The binder covered a patch formed by a helix and a neighbouring strand of the target, an EthD family reductase from Nitriliruptoria. Charged and polar side chains surrounded small and nonpolar ones there.

Target sequence: MKGRAEPPKNGASVAKLVVLYTKPEDIEGFDEYYRQTHMPLARRIAGARWSLTRITGTPRGGEAPYFLMAQASFDSDEVMQSALMSPEMRETGKDAAQMVQRFGNQATMLLGSDLQ

Starting binder, a 94-residue minibinder: GESLLEEAARALRRLARRYPREFQEQLRSKIREALRAVRRLREGEDPDEDAEAIEDALAEILYLLMRGQTGDPSEDERLTASTFYREAEAVIDA

Computed backbone of the complex, before any changes:
């Protein structure tokens, strides 16, 4: 083993909550609701840093299986797990579930961590 | 005659058995809570409060299903959840 500086022991990998949304029936309505109602709730979740990505397609062309990827980054898995148990996450999650029911699409929650 | 809502609730309970035990108990509890709120709404004493309780229980049920998934839900799972939601919403709108 070559001598390299070891990463700090409490330098935890960034943890991720990824929410993938399929295409809604009413895109304009969904985008307005998401921006005006949903994201303000999500921003209350302590420790979450949000990144939103519109899925625009696939390399071969045509419609992708997803429409929107919302990512929350957290400083560590411990911070993310605490956030997942928070009332702010519960309210945001309930709103997301009602939103997709209203707009005829689906949301999938995935947990992960950044690779070093 | 069993009502459409009660039929949908039974289907949703059957779906819940596919979930880990922790989620099954929470789902069953919220389904009962929704049905109790529907009964109170039909009594008419505080319709705004009861409608809100139904909406909250429905949101919680949908969130538990989303959170308890191990992959993309099947068409059957989606239909079962949406049917219960629509039947409960129909009671509120009546």
């Amino acid at each position: 083993m070559k001598g390299r500086a070891e990463p700090p022991k409490n330098g935890a990998s960034v943890a991720k909550l990824v929410v993938l949304y399929t295409k809604p029936e009413d895109i304009e309505g969904f985008d307005e609701y998401y921006r005006q109602t949903h994201m303000p709730l999500a921003r209350r979740i302590a420790g979450a840093r949000w990144s939103l990505t519109r899925i625009t397609g696939t390399p071969r062309g045509g419609e992708a299986p997803y429409f929107l990827m919302a990512q929350a980054s957290f400083d560590s898995d411990e911070v993310m797990q605490s956030a997942l148990m928070s009332p702010e996450m519960r309210e945001t999650g309930k709103d997301a579930a009602q939103m997709v029911q209203r707009f005829g699409n689906q949301a999938t929650m995935l947990l992960g961590s950044d690779l070093q | 005659g069993e009502s459409l809502l009660e039929e949908a609730a039974r289907a949703l309970r059957r779906l819940a058995r596919r979930y880990p035990r922790e989620f099954q108990e929470q789902l069953r509890s919220k389904i009962r809570e929704a049905l109790r709120a529907v009964r109170r709404l039909r009594e008419g004493e505080d319709p705004d409060e009861d409608a809100e309780a139904i909406e909250d229980a429905l949101a919680e049920i949908l969130y538990l299903l989303m959170r308890g998934q191990t992959g993309d839900p099947s068409e059957d799972e989606r239909l079962t959840a949406s049917t219960f939601y629509r039947e409960a919403e129909a009671v509120i709108d009546a």

The target's helical stretch ran from Met89 to Arg102 and its strand from Gln106 to Met109. Facing them were the binder's third and fourth helices and the loop between. All structures and outcomes here were computed, so they are plausible predictions that no experiment has checked.

## Design 1: L62F and Y63L

With L62F and Y63L, the modelled interface deteriorated sharply. In the third helix, Leu62 had rested against the target's Ala97 and Gln101, and Tyr63 against Gly93, Lys94 and Met109. The variant could not be placed reliably, and either edit could have been responsible.

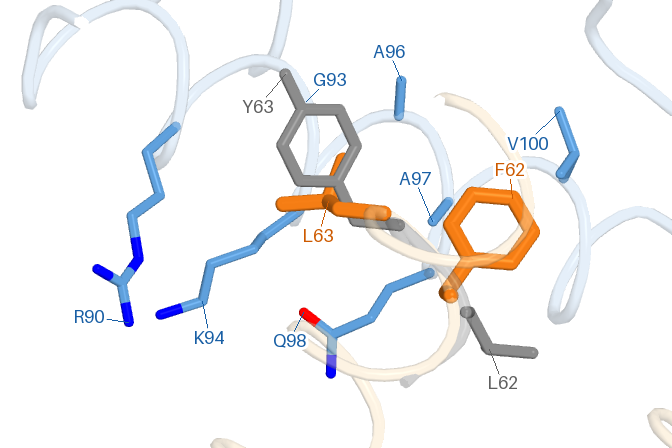
L62F and Y63L overlaid on the earlier pose near the target's Gly93, Lys94 and Ala97, with old side chains gray, new ones orange and target residues blue. Here and below, any dashes link polar atoms that lie close in one sampled model; the discussion ignores those that don't recur across predictions.

## Design 2: R67V

R67V was predicted to weaken binding greatly. Arg67, in the third helix, had hydrogen-bonded to the backbone of the target's Leu84. Valine, short and nonpolar, could not make that bond and only grazed the target's Met109.

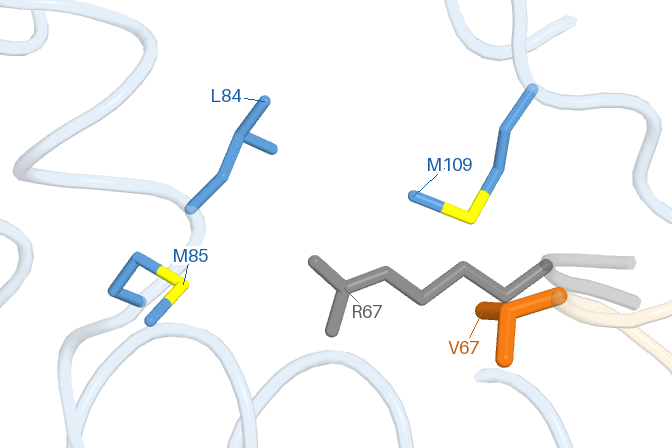
R67V with the target's Leu84, Met85 and Met109.

## Design 3: L62F and Y85H

Pairing L62F with Y85H made the modelled interface much worse. Leu62 and the fourth helix's Tyr85 had both leaned on the target's Gln101. One side chain grew while the other shrank, and no dependable pose emerged to show which mattered.

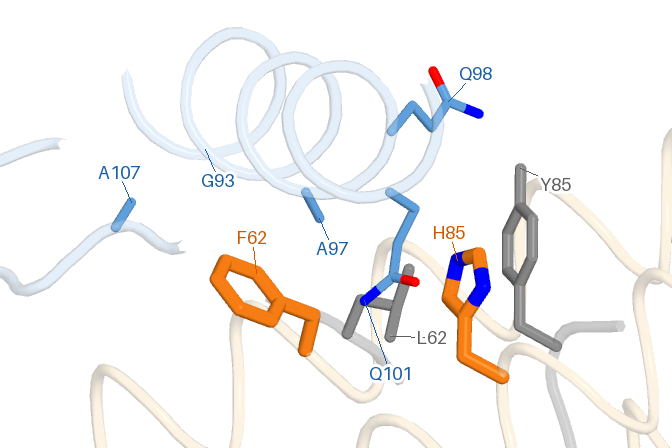
L62F and Y85H with the target's Ala97, Gln98 and Gln101.

## Design 4: E55Q and Y63S

Predicted binding weakened drastically with E55Q and Y63S. Glu55 had only brushed the target's Gln98, so losing the broad Tyr63 ring seemed the likelier cause, though the edits were not separated. The binder's position became uncertain.

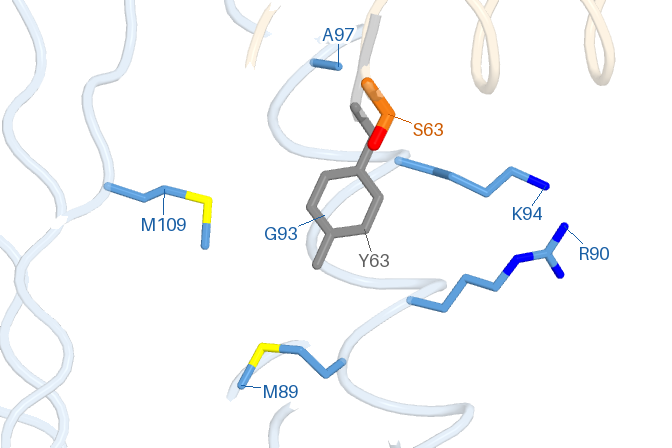
Y63S with the target's Gly93, Lys94 and Met109.

## Design 5: L27I

L27I left the modelled interface essentially unchanged. Neither side chain at this second-helix position touched the target consistently. Elsewhere, the binder's Pro73 settled against the target's Gln106, but the starting binder remained the current lead.

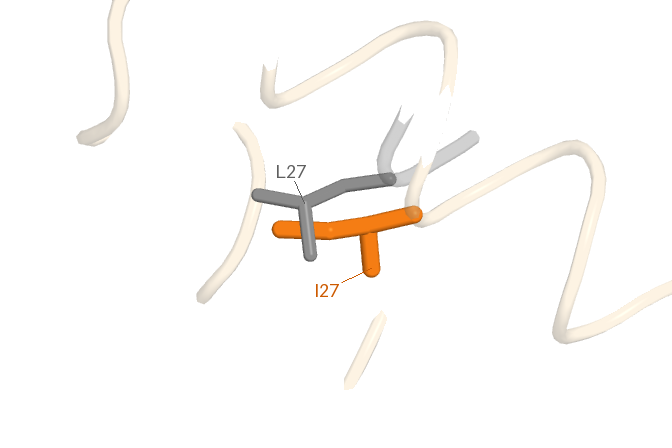
L27I, with no target residue near enough to draw.

## Design 6: R67M

The modelled interface deteriorated severely with R67M. Methionine lay against the target's Met109 but, like valine, could not replace arginine's hydrogen bond to the target's Leu84. The binder's Met66 also lost contact with the target's Ala107. Nonpolar packing was apparently a poor substitute here.

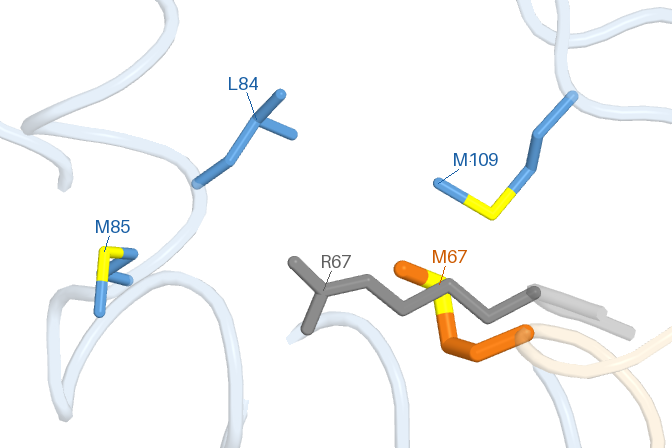
R67M beside the target's Leu84, Met85 and Met109.

## Design 7: D56R and R78E

Two charge reversals, D56R and R78E, were predicted to weaken binding substantially. Asp56 had formed a salt bridge with the target's Lys94, and Arg78 had lain against the target's Gln106. Arginine facing lysine would plausibly be repelled, but no reliable pose confirmed this.

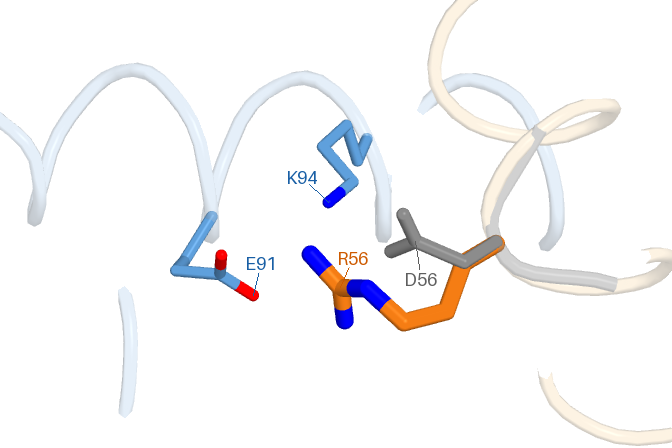
D56R overlaid on the earlier pose near the target's Glu91 and Lys94.

## Design 8: A59G and S82D

With A59G and S82D, the modelled interface deteriorated. Ala59 had packed against the target's Lys94 and Gln98, which glycine only skimmed. In the fourth helix, Asp82 turned serine's glancing contact with the target's Gln101 into a hydrogen bond. Gaining that bond was not enough to favor the pair.

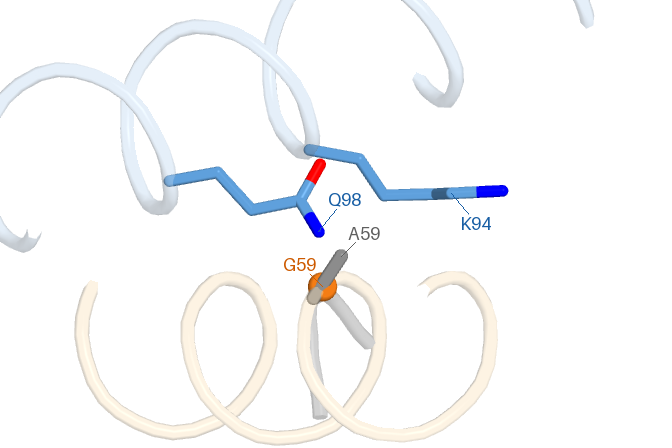
A59G with the target's Lys94 and Gln98.

## Design 9: E55M and Y63L

E55M with Y63L brought a steep drop in predicted binding. Glu55 had been marginal, whereas Tyr63 had covered the target's Gly93, Lys94 and Met109. No trustworthy pose remained. Leucine may have been too small a cover, although it was again tested alongside another edit.

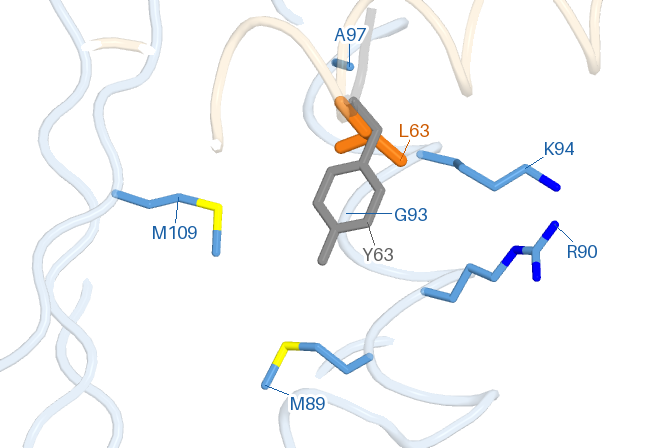
Y63L overlaid on the earlier pose near the target's Gly93, Lys94 and Met109.

## Design 10: M66I and Q69R

With M66I and Q69R, the modelled interface improved, and this design became the current lead. Ile66 kept methionine's nonpolar contacts with the target's Ala97, Ala107 and Met109. In the loop, Gln69 had hardly reached Ala107, while the longer Arg69 hydrogen-bonded to its backbone. That bond was the visible gain, but isoleucine may also have contributed.

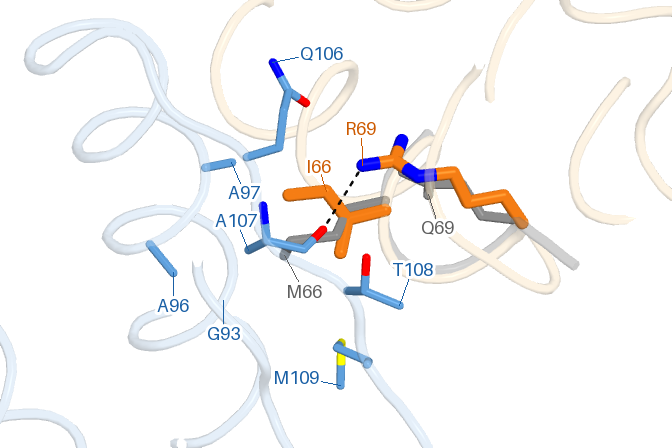
M66I and Q69R with the target's Ala97, Ala107 and Met109.

## Design 11: Y85F

Y85F made little difference to predicted binding and was not kept. Phenylalanine rested on the target's Gln101 as tyrosine had, suggesting that the ring made the contact and the hydroxyl was dispensable.

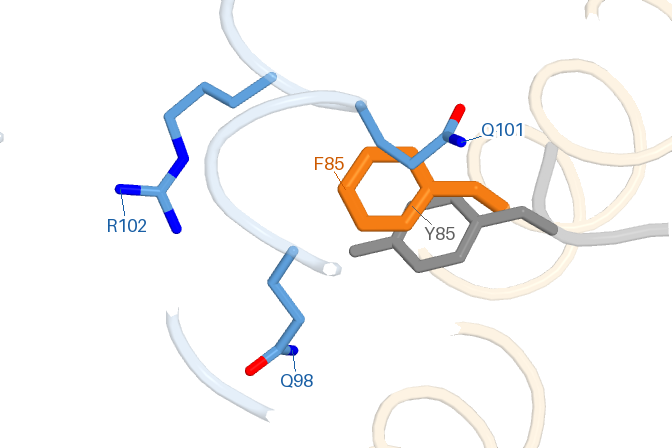
Y85F with the target's Gln98, Gln101 and Arg102.

## Design 12: R69F

R69F was predicted to weaken binding considerably. The hydrogen bond to the backbone of the target's Ala107 vanished, and phenylalanine found no lasting contact. A new hydrogen bond between the binder's Arg78 and the target's Gln106 did not compensate, supporting a role for Arg69 itself.

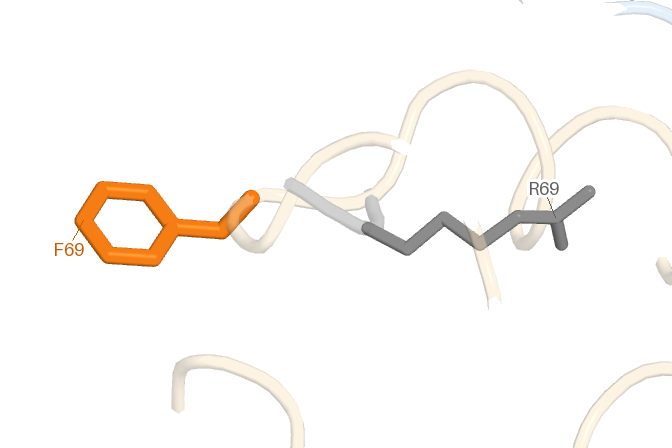
R69F, with the old binder overlaid on the new pose and no target residue near enough to draw.

## Design 13: Y63G

Under Y63G, the modelled interface deteriorated dramatically. In the current lead, Tyr63 lay over the target's Gly93 and Lys94, and without it no convincing pose was found. A target glycine leaves its backbone exposed, and a flat ring probably suited that surface. Glycine could also have loosened the binder's helix.

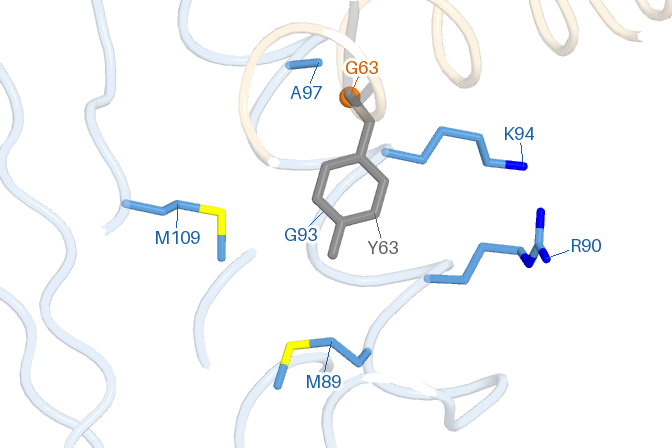
Y63G with the target's Gly93, Lys94 and Ala97.

## Design 14: L62W

Predicted binding became far weaker with L62W. Leu62 had fitted against the target's Ala97 and Gln101, whereas the tryptophan variant had no dependable placement. Together with the L62F designs, this suggested too little room for an aromatic ring.

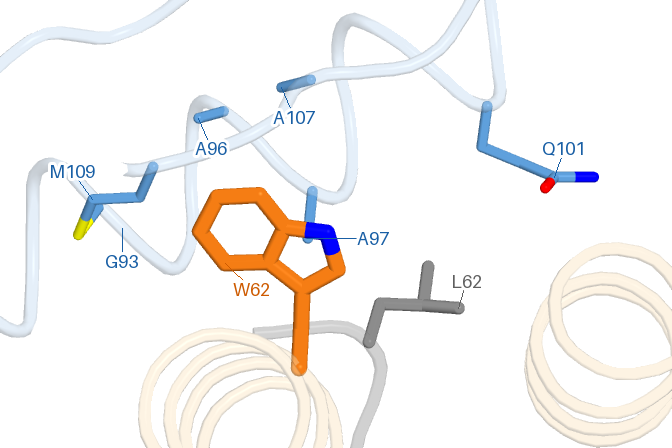
L62W with the target's Ala97, Gln101 and Ala107.

## Design 15: A59G

On its own, A59G was predicted to strengthen binding, and it joined M66I and Q69R in the current lead. Glycine only skimmed the target's Lys94, Ala97 and Gln98, but the binder's Leu62 now packed against Gln98 and its Tyr85 against Arg102. Removing the methyl group perhaps let the helices sit closer. This cast suspicion on S82D in design 8, although that design also lacked Ile66 and Arg69.

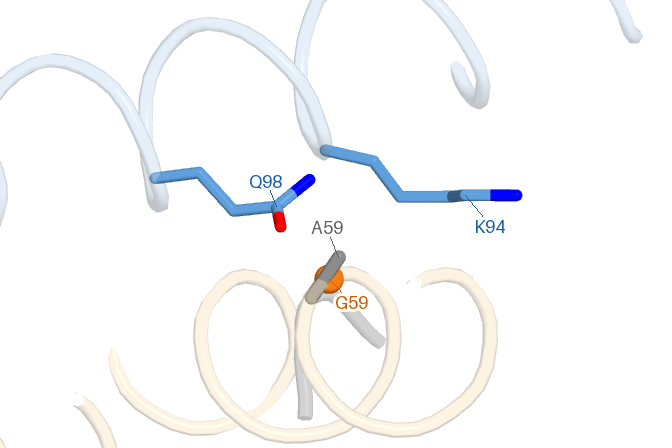
A59G beside the target's Lys94 and Gln98.

## Design 16: D56L and R69D

The modelled interface deteriorated heavily with D56L and R69D. Asp56 had paired with the target's Lys94, despite the like-charged Glu91 nearby, and Arg69 had bonded to the target's Ala107 backbone. Leucine cannot form a salt bridge, nor can aspartate donate that hydrogen bond. No reliable pose remained, and the effects could not be separated.

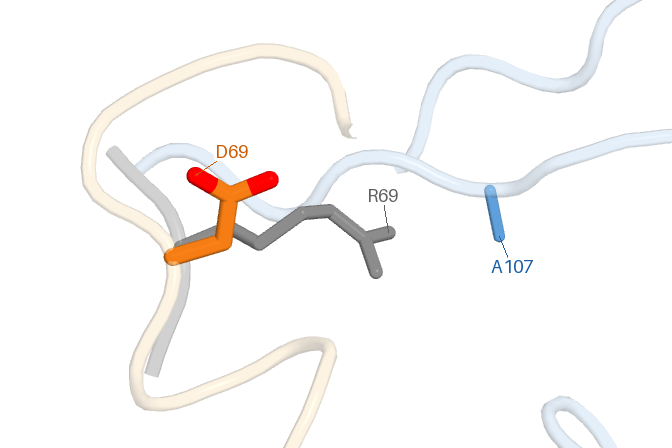
R69D overlaid on the earlier pose near the target's Ala107.

## Design 17: R18S

Predicted binding held about level with R18S, which was not adopted. This first-helix position made no sustained contact with the target before or after. The binder's Asp72 gained packing against the target's Tyr66, without evident benefit.

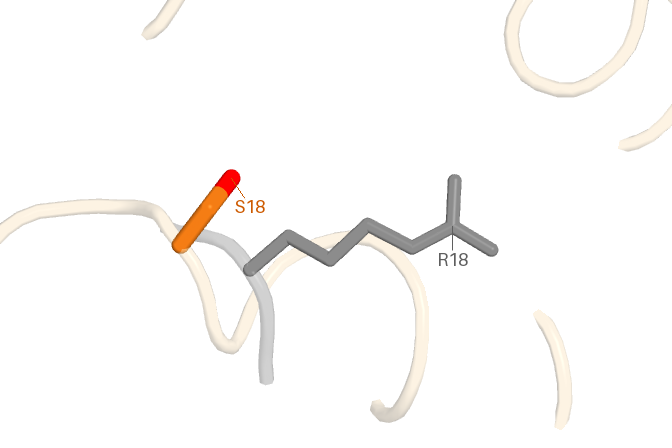
R18S, with no target residue near enough to draw.

## Design 18: A81P

A81P was predicted to weaken binding severely. Ala81 had only brushed the target's Gln101, so lost contact hardly explained why the pose became uncertain. Proline lacks the backbone NH that helices rely on and probably distorted the fourth helix.

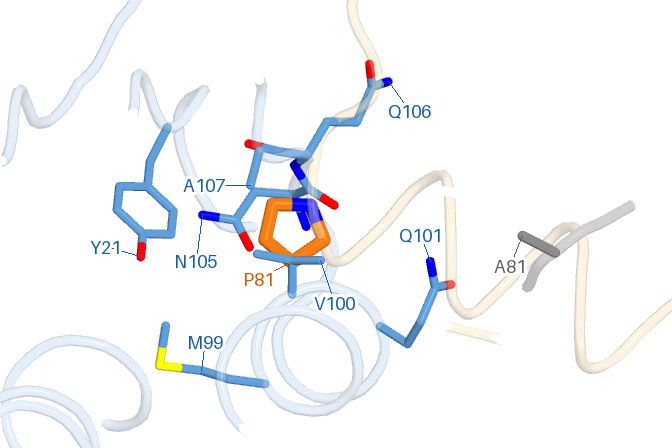
A81P overlaid on the earlier pose near the target's Val100, Gln101 and Gln106.

## Design 19: G59F and Y85Q

With G59F and Y85Q, the modelled interface deteriorated greatly, leaving no credible pose. Phenylalanine added bulk where Gly59 had skimmed the target's helix, while glutamine removed the ring that lay on the target's Gln101 and Arg102. Crowding, lost packing or both could have been responsible.

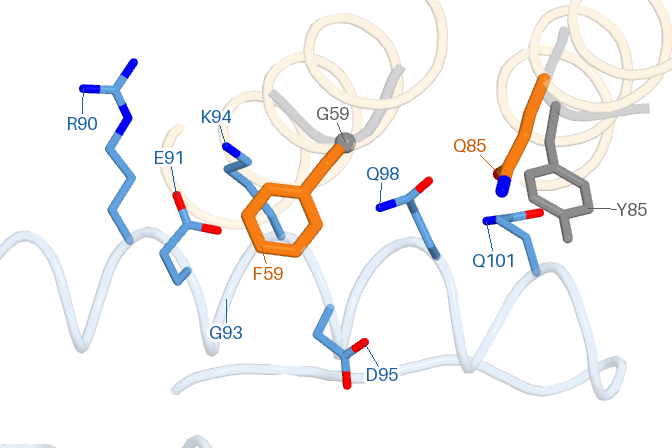
G59F and Y85Q overlaid on the earlier pose near the target's Lys94, Gln98 and Gln101.

## What the predictions favored

Design 15, carrying A59G, M66I and Q69R, was the best overall. Its interface was modelled with confidence, and it was predicted to bind far more strongly than the starting binder.

Final sequence: GESLLEEAARALRRLARRYPREFQEQLRSKIREALRAVRRLREGEDPDEDAEAIEDALGEILYLLIRGRTGDPSEDERLTASTFYREAEAVIDA

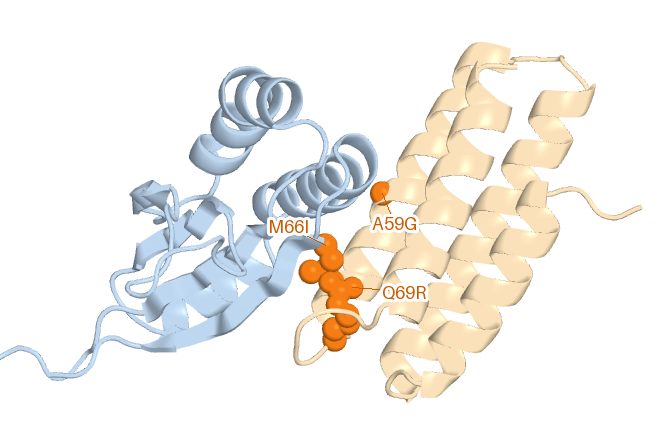
The final complex, with the target pale blue, the binder pale orange and side chains that differ from the start as orange spheres.

Along the target's helix, the predictions favored close shape matching: glycine at binder position 59, leucine at 62 against Ala97, Gln98 and Gln101, and tyrosine at 63 over Gly93 and Lys94. Nonpolar Ile66 covered the target's Ala97 and Met109, while either tyrosine or phenylalanine at binder position 85 served against Gln101.

Polar contacts framed this centre. The binder's Asp56 and Glu60 met the target's Lys94, and Glu60 also met Arg90, although neither acid was tested alone. On the strand side, the predictions favored arginine at 69, reaching the Ala107 backbone. The binder's Asp72 hydrogen-bonded to the target's Tyr66 and Thr108, and its Pro73 and Arg78 rested on Gln106. Arginine was also preferred at binder position 67 when tested, though its bond to Leu84 was not among the final contacts.

The clearest things to avoid in the binder, by these predictions, were a bulky ring at 62, loss of the ring at 63, nonpolar replacements at 67 or 69, and proline at 81.